Designing a nanobody against acyl carrier protein

The starting design is a nanobody set against a largely helical face of acyl carrier protein from Escherichia.

Target sequence: MIQNDKVFTSICSIIAEAKGISQDDITPKTRLSSLGLDSLDFVELMVLCKREFAVNISSSFLSENKDISILQLCDYINTEVKAMSRNSS

Starting nanobody: QVQLQESGGGLVQAGGSLRLSCAASERLSGLALVGWFRQAPGREREFLAQIRLSTGSAYYAESVKDRTTISRDNAKNTVYLEMNNLNADDTGIYFCAALKILDESLLEYEEYWGQGTQVTVSS

In silico complex, binder last:
């Protein structure tokens, strides 16, 4: 039920808004590379994750993993959320 | 260095509305995103909304999206937050934050924060 995951929903929502497409056109198997994201789109995604989930996705992670699926990205983010449990910084 | 100044806070009746302004020291076209946050005493800062300044596209936190609007006025270099149907839980300091892209190739950016404006909702 990944489609009901909070991270998945937010990621799909921001991408759909940024690219002017329907959220229904984005699935867990959709590759980031297939969405035509530009640098501002990637920065906005990084910032959303920081602002909404307190997760800092590095630019090197995104540049090294351009062909990952939405599911893989969401799994990465969810793992980072759990790892941050009372983390100070 | 981008400087941001929030205004429009103060005392508001429960059930009422607020309209906050975030004035930027430079043109909005030079900024990528502007967002609004709030913080109640003893709580973590909460994301409310953001607007992509190149397109005007807005993104809202789920908890407030049914009663919140973010907008901009490029001529005044100002971003606005409107929130309706206020209640005591909306009391807090409201902050705006701007994001400026430093290097598109390296995905480098810098964030700037205002000092905040107090909103107090009375019953």
């Amino acid at each position: 039920m990944i489609q009901n995951d909070k991270v998945f929903t937010s990621i799909c929502s921001i991408i759909a808004e940024a690219k002017g497409i329907s959220q229904d056109d984005i699935t867990p198997k959709t590759r980031l590379s297939s969405l035509g994201l530009d640098s501002l789109d990637f920065v906005e995604l990084m910032v959303l994750c920081k602002r909404e989930f307190a997760v800092n996705i590095s630019s090197s992670f995104l540049s090294e993993n351009k062909d990952i699926s939405i599911l893989q990205l969401c799994d990465y983010i969810n793992t980072e959320v759990k790892a941050m449990s009372r983390n100070s910084s | 260095q981008v400087q941001l100044q929030e205004s429009g806070g103060g005392l508001v009746q429960a059930g009422g509305s607020l309209r906050l302004s975030c004035a930027a020291s430079e043109r909005l076209s030079g900024l990528a995103l502007v967002g609004w946050f709030r913080q109640a005493p003893g709580r973590e800062r909460e994301f409310l909304a953001q607007i992509r300044l190149s397109t005007g596209s807005a993104y809202y936190a789920e908890s407030v999206k049914d009663r919140t609007t973010i907008s901009r006025d490029n001529a005044k270099n100002t971003v606005y937050l409107e929130m309706n149907n206020l209640n005591a839980d909306d009391t807090g300091i409201y902050f705006c934050a701007a994001l400026k892209i430093l290097d598109e190739s390296l995905l480098e950016y810098e964030e700037y924060w205002g000092q905040g404006t107090q909103v107090t909702v009375s019953s």

All structures and binding effects here are computed; none is measured in a laboratory. Numbering runs sequentially along each chain, without an antibody scheme.

The binder's CDR3 loop covers target Ser39, Phe42, Val43, Met46 and Val47. CDR2 reaches the acidic Asp41 and Glu44 and the helix bearing Glu17, while framework Phe37 and Phe47 lie against target Arg51. Each step alters the reference, the best design so far. Changed residues are always the binder's, and the partners they touch are the target's.

1. CDR2 Ser57 rests against Glu17, and CDR3 Tyr109 covers Val43 and Val47. Would p.Ser57Arg with p.Tyr109Val be expected to raise or lower binding? Neither; it likely stays about level, so the reference stands. Arg57 hydrogen-bonds to the Glu17 backbone and binder Arg52 gains a salt bridge to Asp38, but the smaller Val109 reaches only Val43. Gains and losses may cancel.

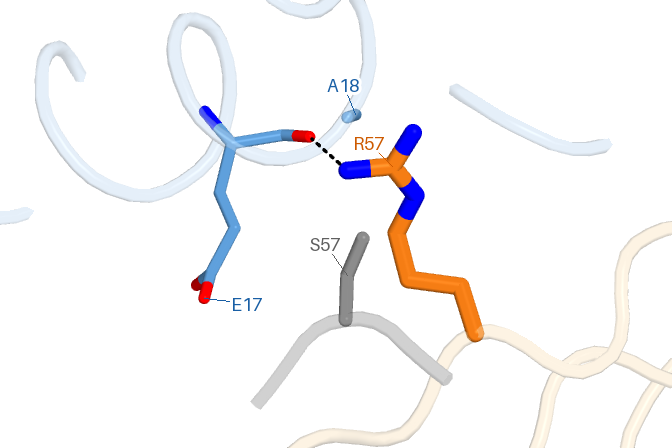
Position 57 with p.Ser57Arg near target Glu17 and Ala18, with the old side chain gray, the new one orange and target residues blue. Dashes in these pictures mark polar contacts in a single prediction; the text goes by what most predictions agree on, which may be fewer bonds.

2. CDR2 Arg52 lies against Leu40 and forms salt bridges with Asp41 and Glu44, while CDR3 Glu104 touches Ser39. Keep or toss p.Arg52Gly with p.Glu104Ser? Toss; predicted binding worsens. The variant has no reliable placement on the target. Losing two salt bridges is a plausible cause, though the changes are not separated.

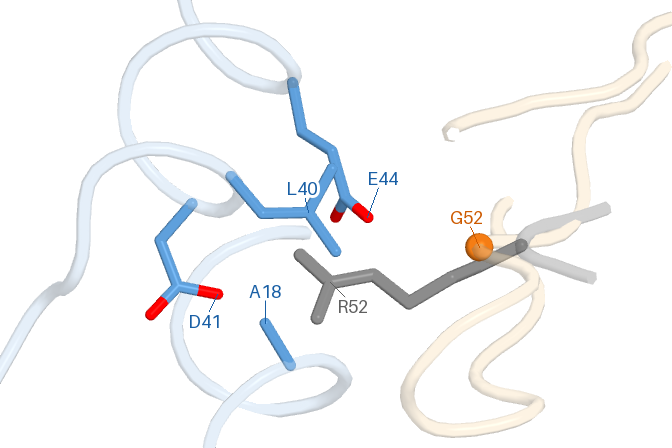
Position 52 with p.Arg52Gly, beside target Leu40, Asp41 and Glu44.

3. In CDR3, Glu104 touches Ser39 and Leu106 hydrogen-bonds through its backbone to Ser59. Are p.Glu104Lys and p.Leu106Arg likely to make the binder stickier? Yes, likely stickier, and this becomes the reference. Lys104 adds a backbone hydrogen bond to Ser39, Arg106 retains the Ser59 bond, and binder Phe47 and Gln50 now meet Leu48. Added positive charge may suit this acidic region, but neither change can take sole credit.

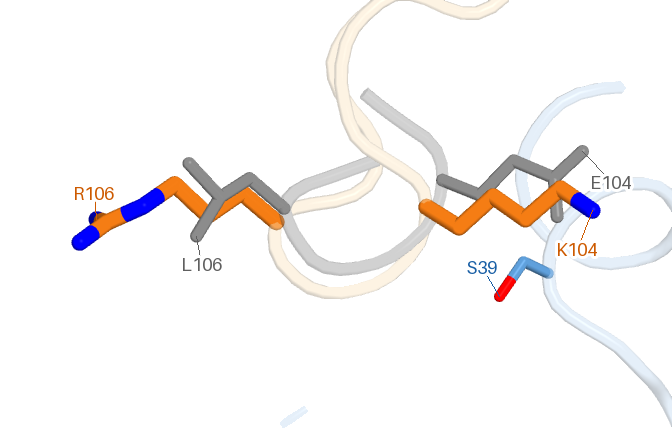
The changes p.Glu104Lys and p.Leu106Arg, with target Ser39.

4. Tyr109 covers Val43 and Val47, and nearby Glu111 forms a salt bridge with Arg51. Should p.Tyr109Leu with p.Glu111Arg raise or lower binding? Lower it sharply, most likely, so both are dropped. No dependable complex emerges. Arginine at 111 would face target Lys50 and Arg51, probably turning attraction into repulsion, and losing the tyrosine ring may also matter.

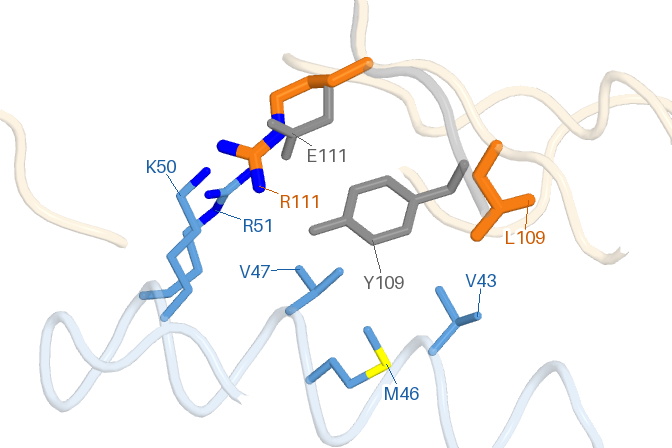
The changes p.Glu111Arg and p.Tyr109Leu, laid onto the reference pose near target Val43, Val47, Lys50 and Arg51.

5. CDR1 Ala32 grazes Leu40, while Arg52 contacts Leu40 and pairs with Asp41 and Glu44. Do we keep p.Ala32Asp with p.Arg52Ser, or toss them? Toss them; modelled binding weakens. Asp32 only brushes Leu40, and Ser52 skims Leu40 and Glu44 without salt bridges. Binder Phe47 and Gln50 leave Leu48, and binder Tyr59 leaves Glu52. Removing a positive charge and adding a negative one probably suits this acidic patch poorly.

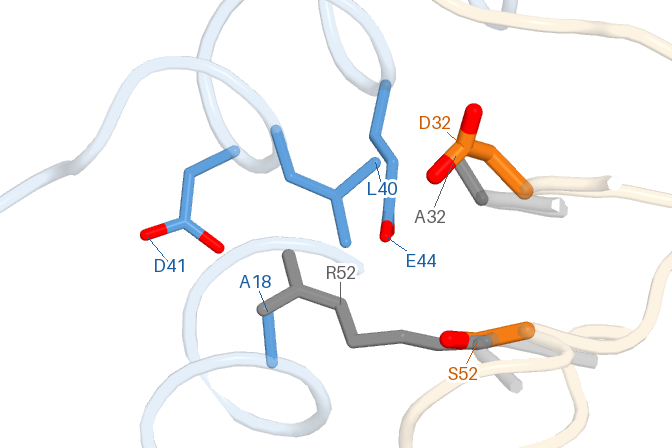
The changes p.Arg52Ser and p.Ala32Asp, near target Leu40, Asp41 and Glu44.

6. Gly30, in CDR1, has no lasting contact with the target. Is p.Gly30Ser likely to make the binder stickier? No, binding is likely about the same, and the reference stays. Serine finds no steady partner either, presumably because this position lies outside the interface.

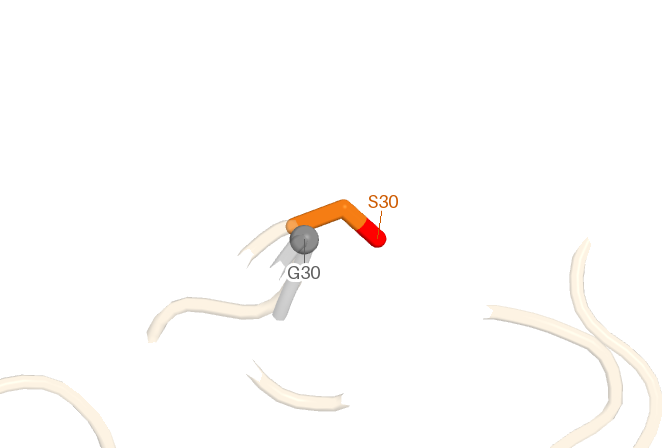
Position 30 with p.Gly30Ser, with no target residue close enough to draw.

7. Ala32 lightly touches Leu40, and Glu111 pairs with Arg51. Would p.Ala32Thr with p.Glu111Arg be expected to raise or lower binding? Lower it greatly, most likely, and the pair is discarded. The binder's position becomes uncertain. This step shares Arg111 with step 4, which strengthens the suspicion of charge repulsion, although the bulkier threonine may contribute.

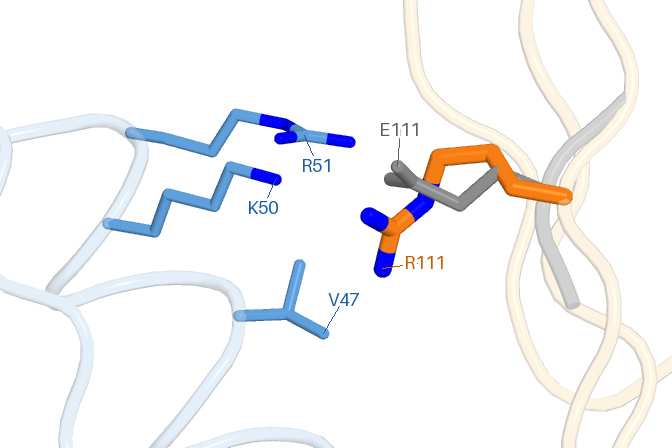
The change p.Glu111Arg, laid onto the reference pose beside target Val47, Lys50 and Arg51.

8. Glu111 still holds its salt bridge to Arg51. Keep or toss p.Glu111Phe? Keep; predicted binding improves, giving a new reference. Phe111 settles against Val47. Binder Ala32 closes on Leu40 and Ala58 gains a backbone hydrogen bond to Glu17, while Phe37 leaves Arg51 and both Phe47 and Gln50 leave Leu48. Covering a nonpolar surface seems worth more here than the salt bridge, whose benefit can be small when exposed to water.

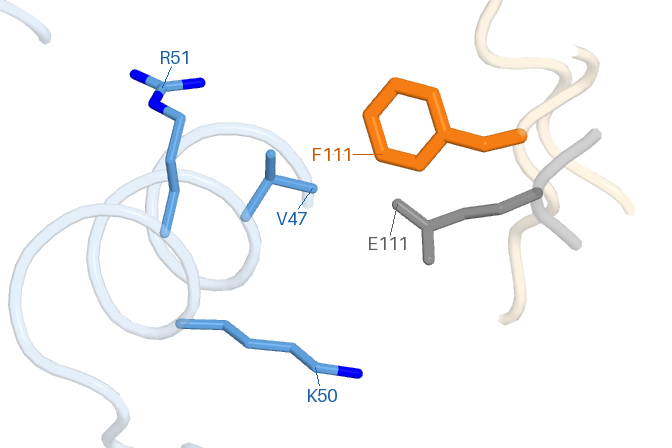
Position 111 with p.Glu111Phe, beside target Val47, Lys50 and Arg51.

9. CDR3 Leu107 nestles among Ser39, Phe42, Val43, Met46 and Ser59. Is p.Leu107Gly likely to make the binder stickier? No, likely far less sticky, so leucine stays. No convincing bound arrangement remains. Glycine has no side chain to fill this largely hydrophobic pocket and may also loosen the loop.

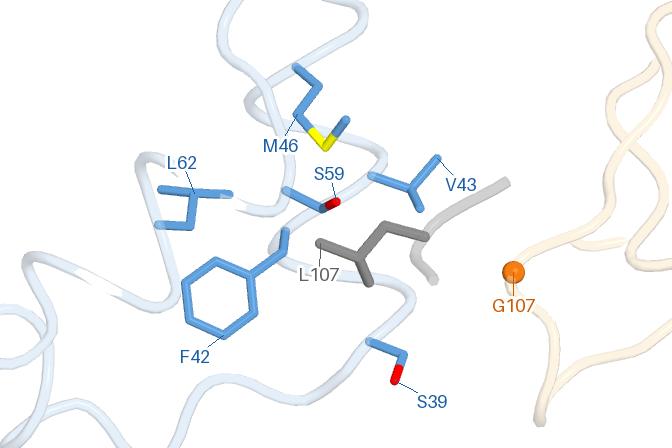
The change p.Leu107Gly, laid onto the reference pose among target Ser39, Phe42, Val43, Met46 and Ser59.

10. Ala32 now sits against Leu40. Should p.Ala32Val raise or lower binding? Lower it, most likely, so it is set aside. Val32 still meets Leu40, and binder Phe37, Gln50 and Leu99 gain contacts with Arg51, Glu44 and Val47, respectively. However, the backbone hydrogen bonds from binder Ala58 to Glu17 and Lys104 to Ser39 disappear. The branched side chain may nudge the binder into a poorer fit.

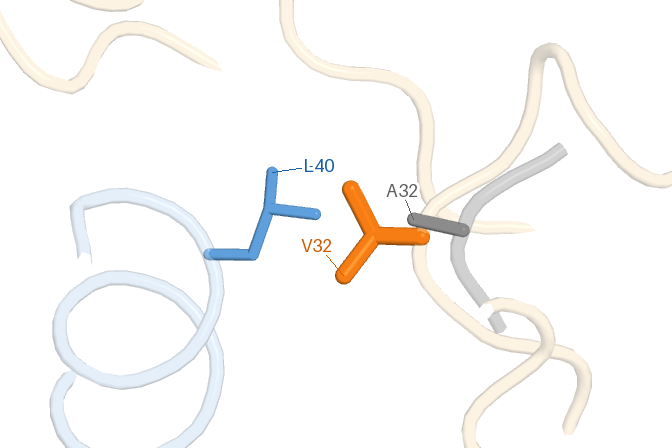
Position 32 with p.Ala32Val, beside target Leu40.

11. Ala32 touches Leu40, while CDR2 Leu53 has no regular target partner. Keep or toss p.Ala32Gly with p.Leu53Gly? Keep; computed binding improves, and this becomes the reference. Gly32 only grazes Leu40 and Gly53 stays clear of the target, but binder Gln50 gains a hydrogen bond to Glu44 and Ile101 reaches Ser39. Less bulk may let the loops settle better, though either glycine could be responsible.

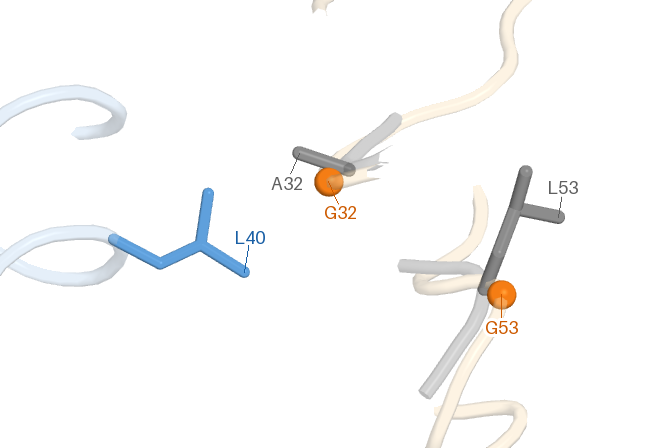
The changes p.Ala32Gly and p.Leu53Gly, with target Leu40.

12. Leu107 fills its pocket beside Phe42, Val43 and Met46. Is p.Leu107Gln likely to make the binder stickier? No, likely much less sticky, and it is rejected. Gln107 retains Val43, Met46 and Ser59 but loses Ser39 and Phe42, and binder Ile101 also leaves Ser39. Although glutamine is similar in size to leucine, its polar amide probably sits badly among hydrophobic neighbors.

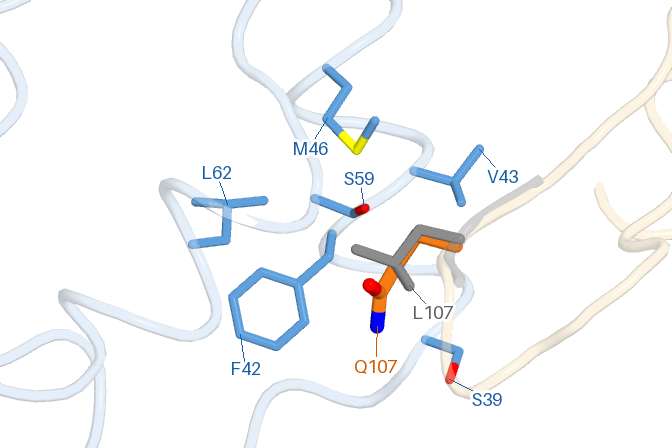
Position 107 with p.Leu107Gln, among target Ser39, Phe42, Val43, Met46 and Ser59.

13. Arg52 contacts Leu40 and bridges to Asp41 and Glu44, while Lys104 touches Ser39. Would p.Arg52Ile with p.Lys104Ala be expected to raise or lower binding? Lower it steeply, most likely, so neither is kept. The complex cannot be modelled with confidence. Isoleucine could cover Leu40 but cannot pair with the acids, and the two changes together strip two positive charges from this region.

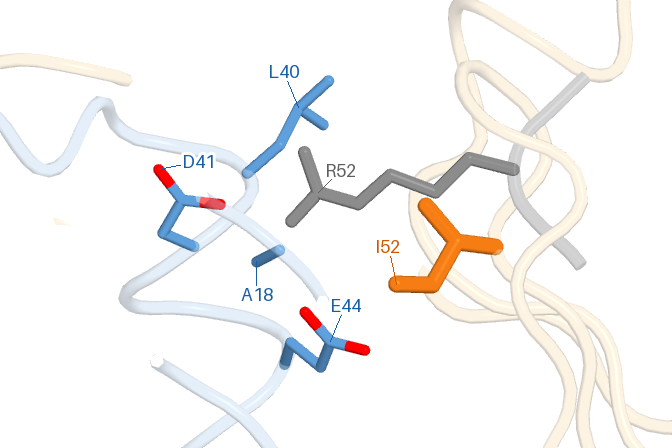
Position 52 with p.Arg52Ile, beside target Leu40, Asp41 and Glu44.

14. Leu107 spans Ser39, Phe42, Val43, Met46 and Ser59. Do we keep or toss p.Leu107Ile? Toss; predicted binding falls, though less than with glutamine. Ile107 holds only Met46 and Ser59, and binder Ile101 loses Ser39. Isoleucine is comparably hydrophobic but branches nearer the backbone, so the pocket appears to select for shape too.

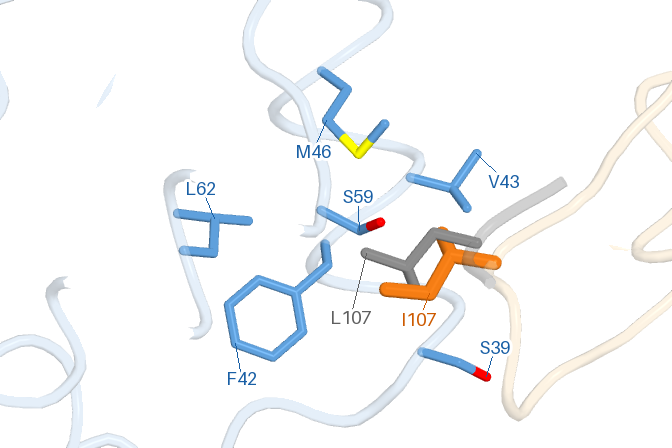
Position 107 with p.Leu107Ile, among target Ser39, Phe42, Val43, Met46 and Ser59.

15. Leu107 occupies the same pocket as in step 9, but the reference now carries Gly32 and Gly53. Is p.Leu107Gly likely to make this version stickier? No, likely far less sticky, and the reference holds. Again no trustworthy placement is found, suggesting that the gains elsewhere cannot make up for an empty pocket.

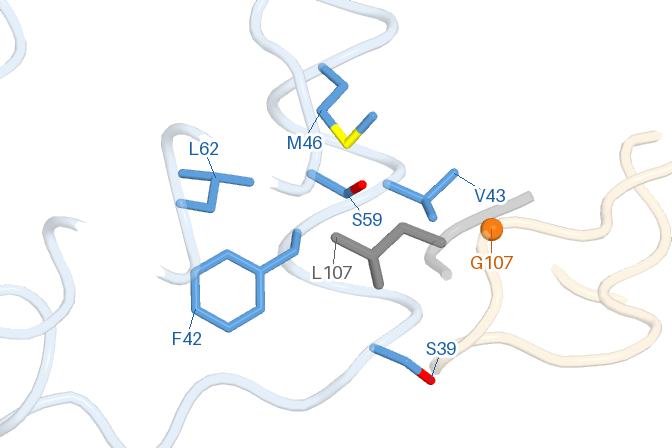
The change p.Leu107Gly, laid onto the reference pose near target Phe42, Val43, Met46 and Leu62.

16. CDR2 Gln50 hydrogen-bonds to Glu44, and CDR3 Leu99 rests on Val43. Should p.Gln50Gly with p.Leu99Phe raise or lower binding? Lower it markedly, most likely, so both are dropped. The binder has no well-defined position on the target. Glycine cannot supply the side-chain hydrogen bond and phenylalanine may crowd Val43, but their shares of the loss are unknown.

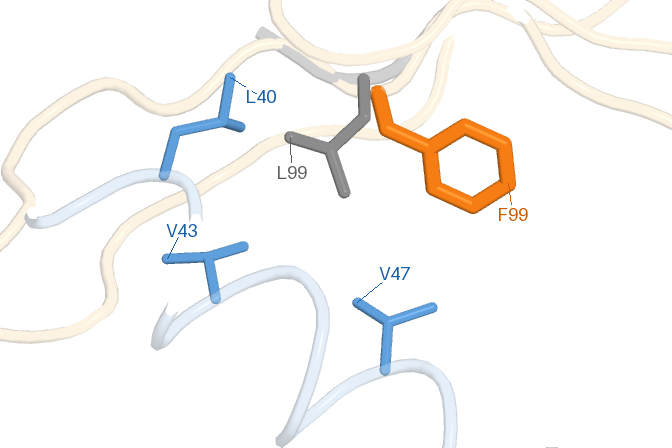
The change p.Leu99Phe, laid onto the reference pose near target Leu40, Val43 and Val47.

17. Lys104 touches Ser39, and Arg106 hydrogen-bonds through its backbone to Ser59. Keep or toss p.Lys104Arg with p.Arg106Thr? Either would do; predicted binding is about the same, so the reference stays. Arg104 touches Ser39 and adds a backbone hydrogen bond to it, while Thr106 preserves the Ser59 bond. Position 104 remains positive, and a backbone bond plausibly tolerates varied side chains at 106.

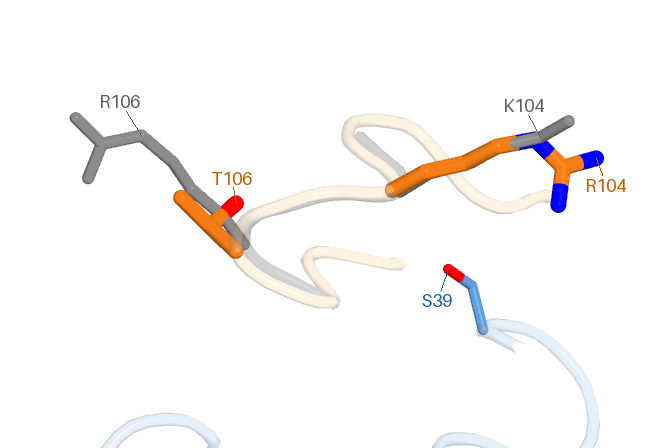
The changes p.Lys104Arg and p.Arg106Thr, with target Ser39.

The best design overall comes from step 11 and carries p.Ala32Gly, p.Leu53Gly, p.Glu104Lys, p.Leu106Arg and p.Glu111Phe. It is predicted to bind far better than the start, with a confidently modelled interface.

Final nanobody: QVQLQESGGGLVQAGGSLRLSCAASERLSGLGLVGWFRQAPGREREFLAQIRGSTGSAYYAESVKDRTTISRDNAKNTVYLEMNNLNADDTGIYFCAALKILDKSRLEYEFYWGQGTQVTVSS

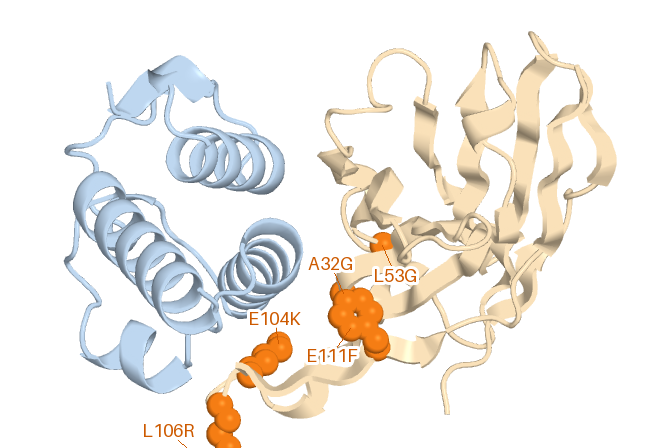
The whole final complex, with the target pale blue, the binder pale orange and side chains that differ from the start as orange spheres.

The predictions favor a hydrophobic core with positive charge beside it. Binder position 107 wants leucine in the pocket by target Phe42, Val43 and Met46; glycine, glutamine and isoleucine all fare worse. Binder Leu99, Ile101 and Tyr109 cover target Val43, and phenylalanine at 111 joins Tyr109 on Val47, outperforming glutamate.

Against target Asp41 and Glu44, the models favor binder Arg52, with Gln50 also bonding to Glu44, although neither is changed alone. Lysine or arginine appears to suit binder position 104, while 106 seems to contribute mainly its backbone. Binder positions 57 to 59 hold the edge along target Ser13, Ile14 and Glu17. The predictions argue against bulk at binder position 32, against removing positive charge near the target's acids, and probably against arginine at 111, facing target Lys50 and Arg51.